Biochemist: The target is a helix-turn-helix protein from Alphaproteobacteria, possibly just one domain of it: MTPAEISEARRTLSLTQGQLAAVMGLRGPAAISEWESGKRSPDGRSVRLIEAYLAGYRPGDWPI

The starting nanobody, numbered sequentially along its chain, is: QVQLVESGGRLVQTGGSLRLSCAASGDVDSIKNDGWFRQAPGKEREFVAAILIYYGATYYADSVAGRFTISRDNAKNTVALQMNSLKPEDTAIYYCAATARSERRGYIQYWGQGTQVTVSS

Structural biologist: The structures are models, and every effect on binding is predicted rather than measured.

Biochemist: The first step is L52Y+Y107N. The binder's L52, in CDR2, rests against target R48 and E51; Y107, in CDR3, covers target E8, A9, T12 and L54. Is the variant a stronger or weaker binder?

Structural biologist: A far weaker one, by prediction, with no reliable placement on the target. Losing the broad aromatic contact at 107 may be costly, but crowding at 52 could also be responsible.

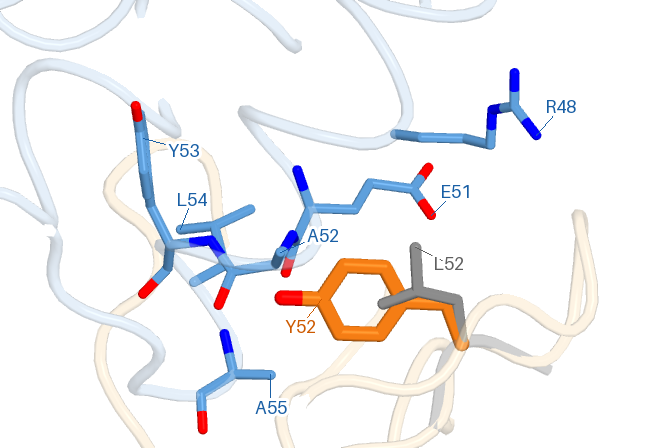
L52Y laid onto the earlier design's pose, with the old side chain gray, the new one orange and target residues, including R48 and E51, blue. In every panel, a dashed line is a polar contact in that particular model; the discussion ignores those that don't recur across predictions.

Biochemist: Y59, in CDR2, lies against target A52 and Y57. Assume Y59L is introduced. Is binding predicted to drop?

Structural biologist: Yes, sharply. Leucine keeps A52 but loses Y57. Binder N33 also loses its hydrogen bond to the target's E51 backbone, and binder L52 leaves target R48. The ring probably helps seat the neighboring loops.

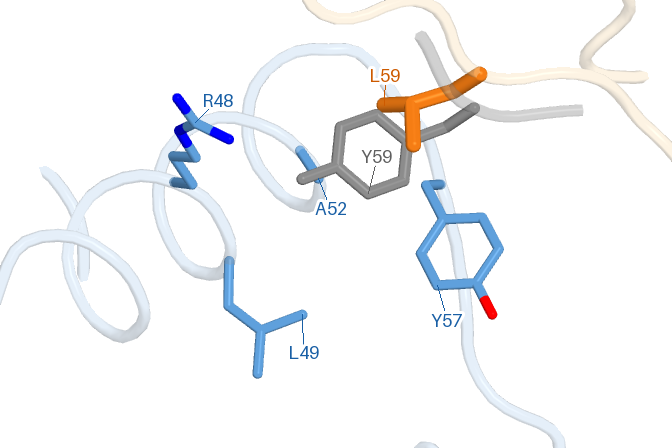
Y59L beside target A52 and Y57.

Biochemist: R101, in CDR3, leans on target E5 and forms salt bridges with E5 and E8. What does R101Y do to the strength of the complex?

Structural biologist: It strengthens it in the model, making this the incumbent, our best design so far. Tyrosine lies against both glutamates, though the salt bridges go, as does binder T99's hydrogen bond to the target's L54 backbone. Covering the glutamates' carbon stems may be worth more than pairing their charges.

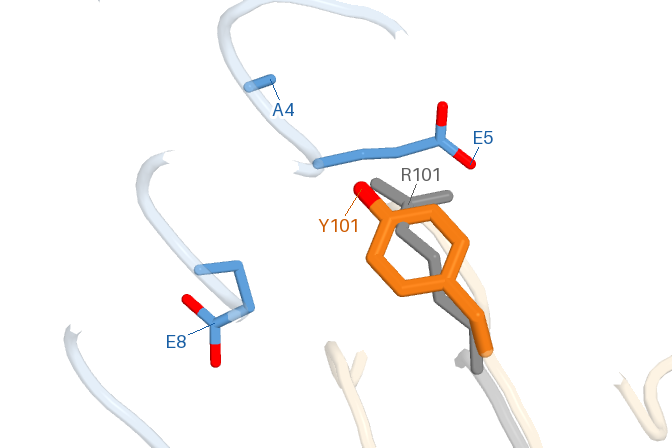
R101Y beside target A4, E5 and E8.

Biochemist: Y101N replaces that ring on target E5 and E8 with a short amide. Better, worse or a tie?

Structural biologist: Much worse, as computed. Asparagine hydrogen-bonds to E5 but gives up the packing on both glutamates, suggesting that one polar contact cannot replace a broad surface here.

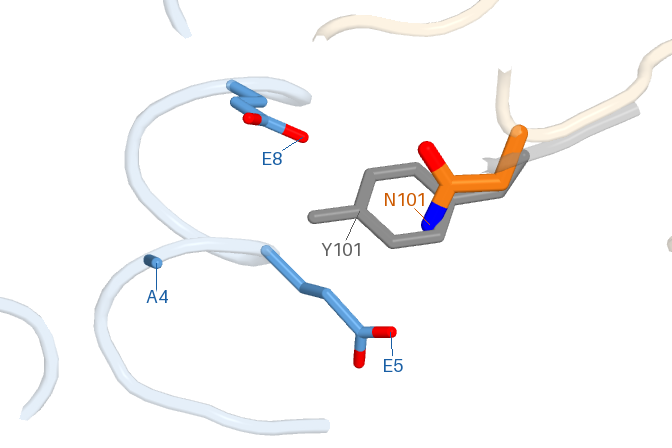
Y101N beside target A4, E5 and E8.

Biochemist: In CDR1, N33 hydrogen-bonds to the target's E51 backbone and touches its A55. In CDR3, G106 only grazes target E8. True or false: N33Y+G106Y favors binding over the incumbent.

Structural biologist: False; it is predicted to disfavor binding. Y33 hydrogen-bonds to target E51 and contacts E51, L54 and A55, while Y106 meets target E8 and Y107 picks up target T12. These added contacts don't explain the decline.

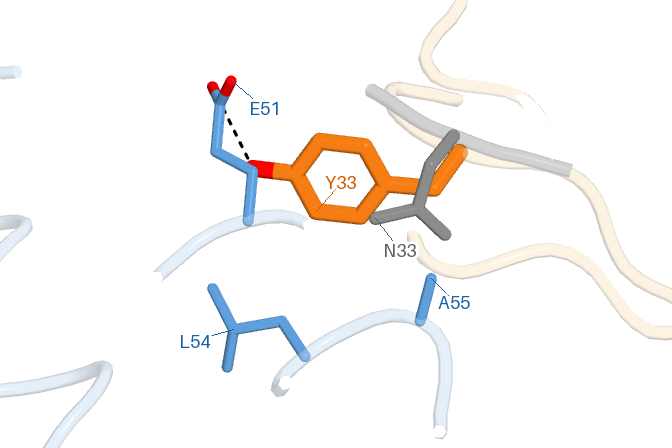
N33Y beside target E51, L54 and A55.

Biochemist: Take L52I+Y107W. Binder L52 touches target R48 and E51, and the incumbent's Y107 touches target E8, A9 and L54. Stronger or weaker?

Structural biologist: Stronger in the prediction, so both mutations carry forward. I52 sits on target E51 and A52. W107 keeps tyrosine's partners, adds target M1 and E5, and hydrogen-bonds to the E5 backbone. Binder Y55 also reaches target G44. The larger indole, with its NH donor, plausibly suits this helix, though the credit can't be divided between the mutations.

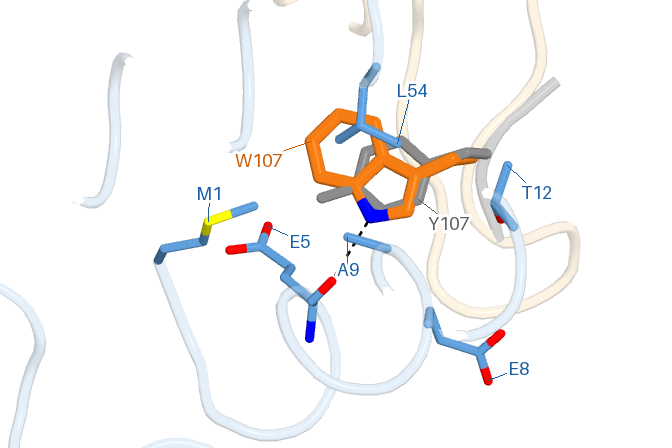
Y107W among target M1, E5, E8, A9, T12 and L54.

Biochemist: N33 still engages the target's E51 backbone and A55, while Y55, in CDR2, spans target G44, V47 and R48. With N33T+Y55P, is binding expected to drop?

Structural biologist: Yes, it is expected to drop. T33 touches E51 and A55 without the hydrogen bond, and P55 retains only R48. Either loss could matter, and proline may also distort the loop.

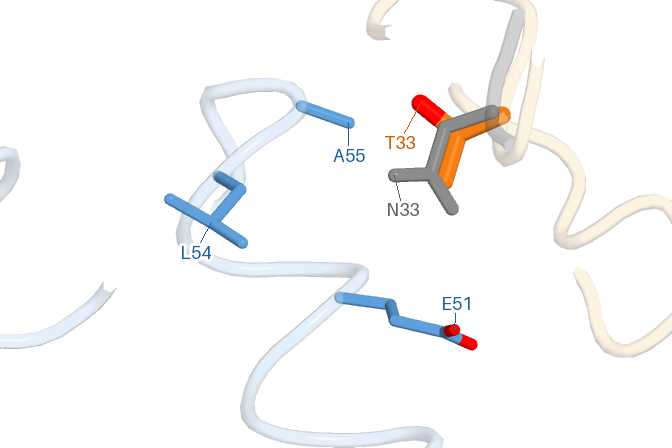
N33T beside target E51, L54 and A55.

Biochemist: What does Y55F+Y59E do to the complex? Binder Y55 covers target G44, V47 and R48, and Y59 covers target A52 and Y57.

Structural biologist: It weakens the modelled complex. F55 preserves the same contacts, whereas E59 keeps Y57 and loses A52. Given the leucine result, I suspect the missing ring at 59, although Y55F isn't tested alone.

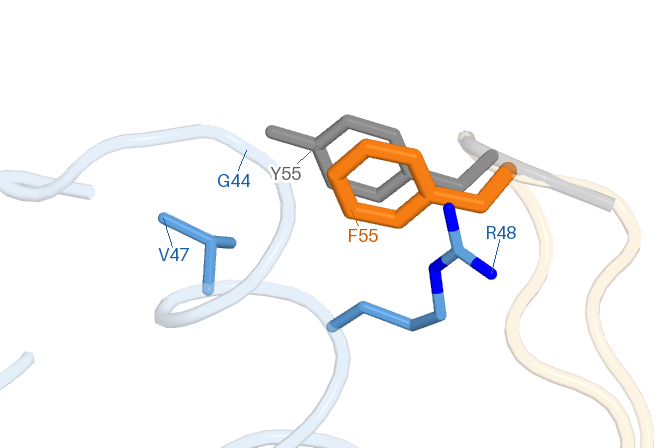
Y55F beside target G44, V47 and R48.

Biochemist: N33K+Y55R puts positive charges where N33 meets target E51 and A55 and where Y55 meets target G44, V47 and R48. Would you tag it better, worse or a tie?

Structural biologist: Far worse, by prediction, and no dependable binding arrangement emerges. Arginine might be repelled by target R48, or lysine might not fit at 33, but there are no contacts to settle it.

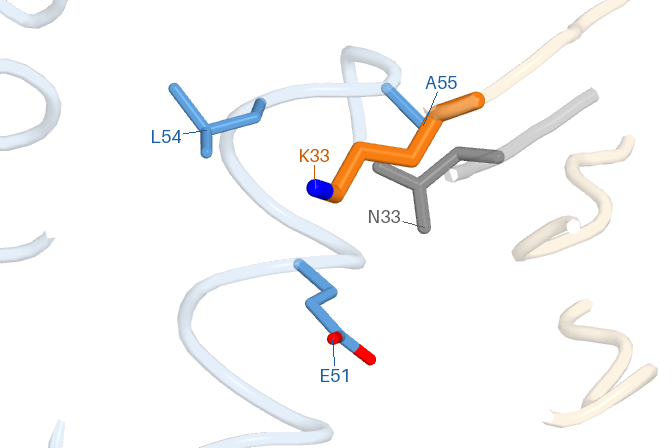
N33K with target E51, L54 and A55.

Biochemist: N33K+Q109W changes that same asparagine on target E51 and A55, along with CDR3's Q109, which just brushes target L54 and A55. True or false: this favors binding.

Structural biologist: False; predicted binding falls steeply, and the model again can't place the nanobody with confidence. Lysine at 33 is common to both steps and so is suspect, but the bulky tryptophan may contribute.

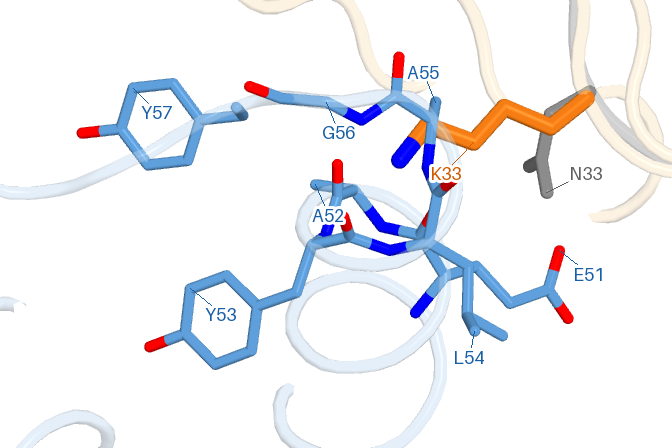
N33K laid onto the earlier design's pose, near target E51, L54 and A55.

Biochemist: A50, in CDR2, makes only glancing contact with target A55. Is the A50Y variant stronger or weaker than the incumbent?

Structural biologist: Much weaker, as computed, with no trustworthy pose. This mutation acts alone, and the likeliest reading is that a ring has no room there. Little contact need not mean spare space.

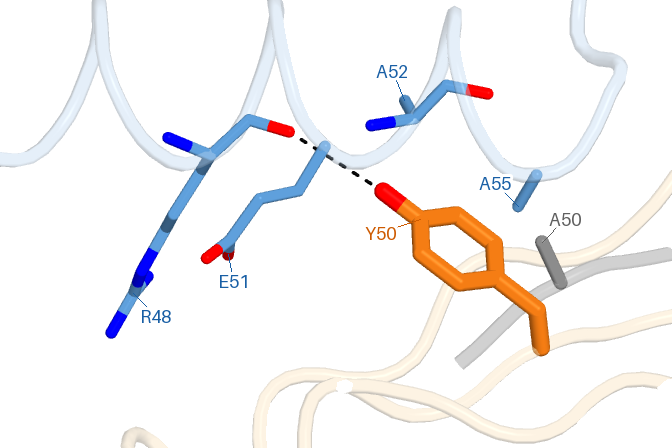
A50Y with target R48, E51, A52 and A55.

Biochemist: K32, in CDR1, scarcely reaches target E51, and Q109 skims target L54 and A55. Suppose K32R+Q109R is introduced. Is binding predicted to drop?

Structural biologist: No, it's predicted to rise, and both join the incumbent. R32 forms a salt bridge with target E5, and R109 hydrogen-bonds to the target's L54 backbone. Arginine's reach and hydrogen-bond donors seem to make marginal positions useful, though either mutation could supply most of the gain.

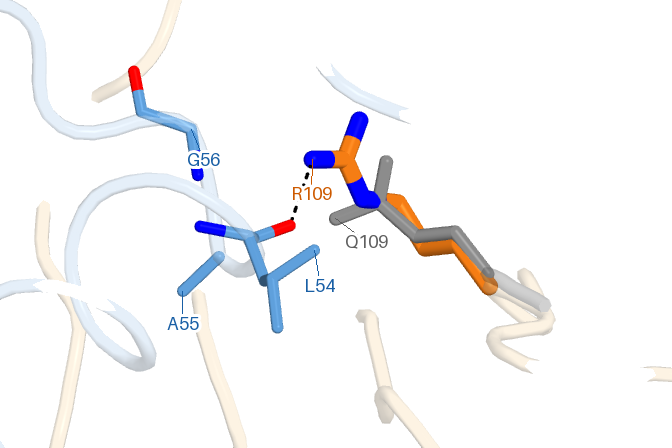
Q109R beside target L54, A55 and G56.

Biochemist: V28, in CDR1, has no consistent contact with the target. What does V28I do to the strength of the complex?

Structural biologist: Nothing notable in the prediction, so the incumbent stays. Isoleucine makes no lasting contact either, which fits a conservative change outside the interface.

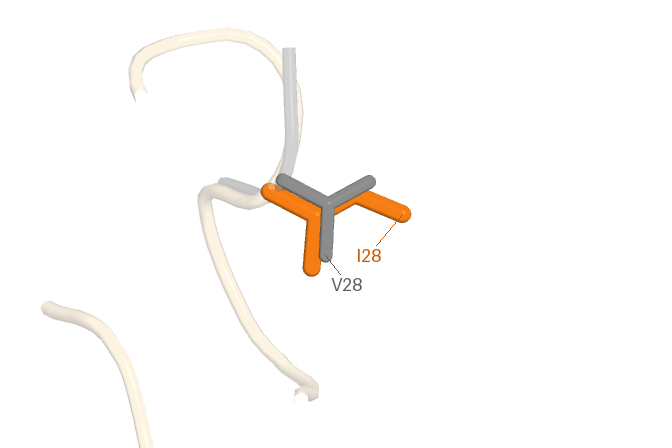
V28I, with no target residue near enough to draw.

Biochemist: Consider I52W+T99W. Binder I52 sits on target E51 and A52, and T99, in CDR3, lightly touches target L54 and A55. Better, worse or a tie?

Structural biologist: Worse by a wide predicted margin, with no convincing docked arrangement. Two indoles probably overfill a close-fitting region, although one might be enough.

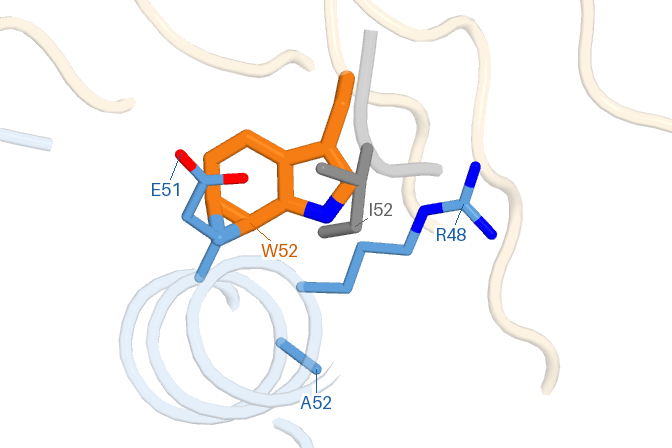
I52W with target R48, E51 and A52.

Biochemist: N33 has its backbone bond to target E51 and its contact with target A55; I52 rests on target E51 and A52. True or false: N33A+I52L favors binding.

Structural biologist: False; computed binding is about level, and neither mutation is kept. A33 loses the bond and only grazes A55, while L52 touches target R48 and E51. Elsewhere, binder T99 settles against target L54 and Y101 hydrogen-bonds to target E8, perhaps offsetting the losses.

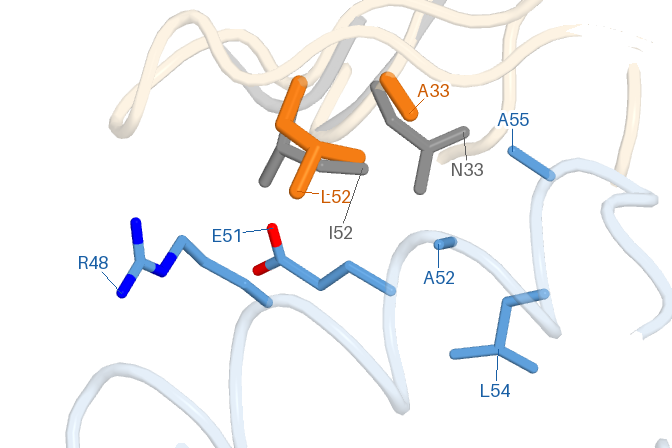
I52L and N33A beside target R48, E51, A52, L54 and A55.

Biochemist: In V28I+N33A, the old valine has no regular target partner, and the old asparagine engages target E51 and A55. Is this a stronger or weaker binder than the incumbent?

Structural biologist: A stronger one, by prediction, and it takes over. I28 still lacks steady contact and A33 merely brushes E51 and A55, but binder R32 gains a salt bridge to target E51, and T99 meets target L54. A smaller residue at 33 may let its neighbors close in. Still, V28I ties alone and N33A ties alongside I52L, so the gain belongs to the pair.

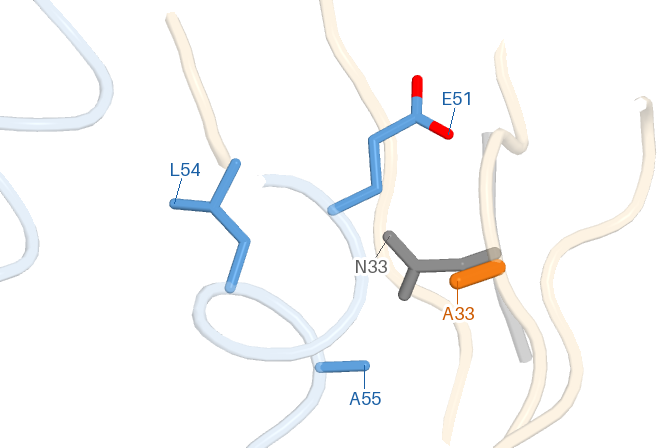
N33A beside target E51, L54 and A55.

Biochemist: Binder I52 now contacts target R48, E51 and A52. Assume I52E is introduced. Is binding predicted to drop?

Structural biologist: Yes, predicted to drop, so isoleucine stays. E52 packs only against R48 and brings its negative charge near target E51. Binder Y55 loses target V47, though R32 adds packing on E51. Repulsion and lost nonpolar contact probably outweigh any attraction to R48.

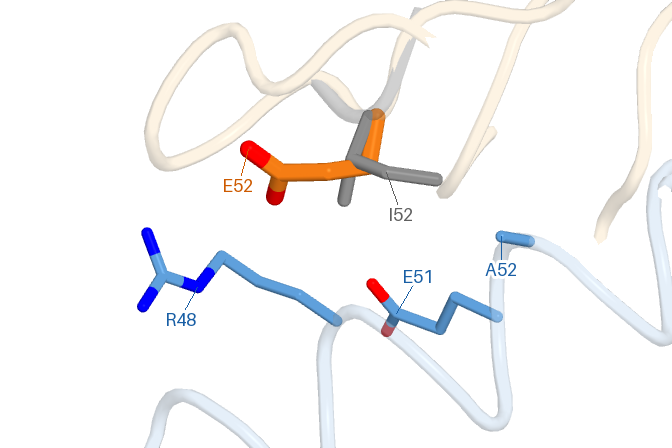
I52E beside target R48, E51 and A52.

Biochemist: Which design comes out best overall?

Structural biologist: The one carrying V28I+K32R+N33A+L52I+R101Y+Y107W+Q109R. It is predicted to bind far better than the start, and its interface is modelled with confidence: QVQLVESGGRLVQTGGSLRLSCAASGDIDSIRADGWFRQAPGKEREFVAAIIIYYGATYYADSVAGRFTISRDNAKNTVALQMNSLKPEDTAIYYCAATAYSERRGWIRYWGQGTQVTVSS

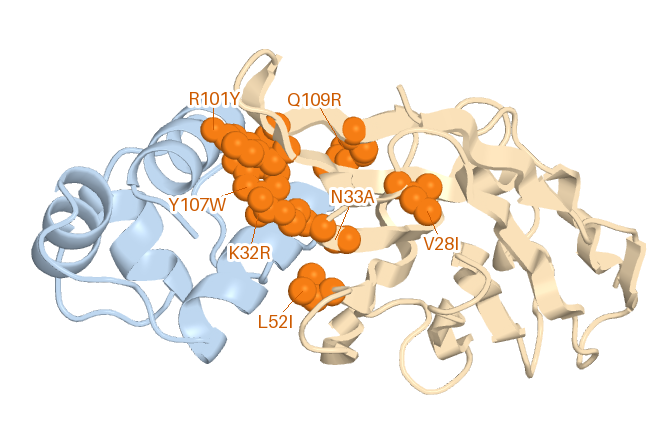
The whole final complex, with the target pale blue, the binder pale orange and side chains that differ from the start as orange spheres.

Biochemist: So what does this target want from a binder?

Structural biologist: The predictions favor broad aromatic coverage, even over acidic residues. Binder Y101 lies across target E5 and E8, and W107 spans target M1, E5, E8, A9 and L54. On the adjoining surface, binder Y59 covers target A52 and Y57, Y55 covers target G44, V47 and R48, and framework F47, never varied, rests on target A55, G56 and Y57.

Between those rings, they favor modest side chains in the binder: an aliphatic residue such as isoleucine at 52, alanine at 33 and 50, and threonine at 99. Arginines supply the polar reach, with R32 pairing with target E5 and E51, and R109 bonding to the target's L54 backbone.

They disfavor removing the rings at binder 59 or 101, adding one at 50, or putting an acid at 52 beside target E51. Less certainly, because the evidence comes from paired mutations, they also argue against bulky residues at 33, 52 or 99, proline or arginine at 55, and a small polar residue at 107.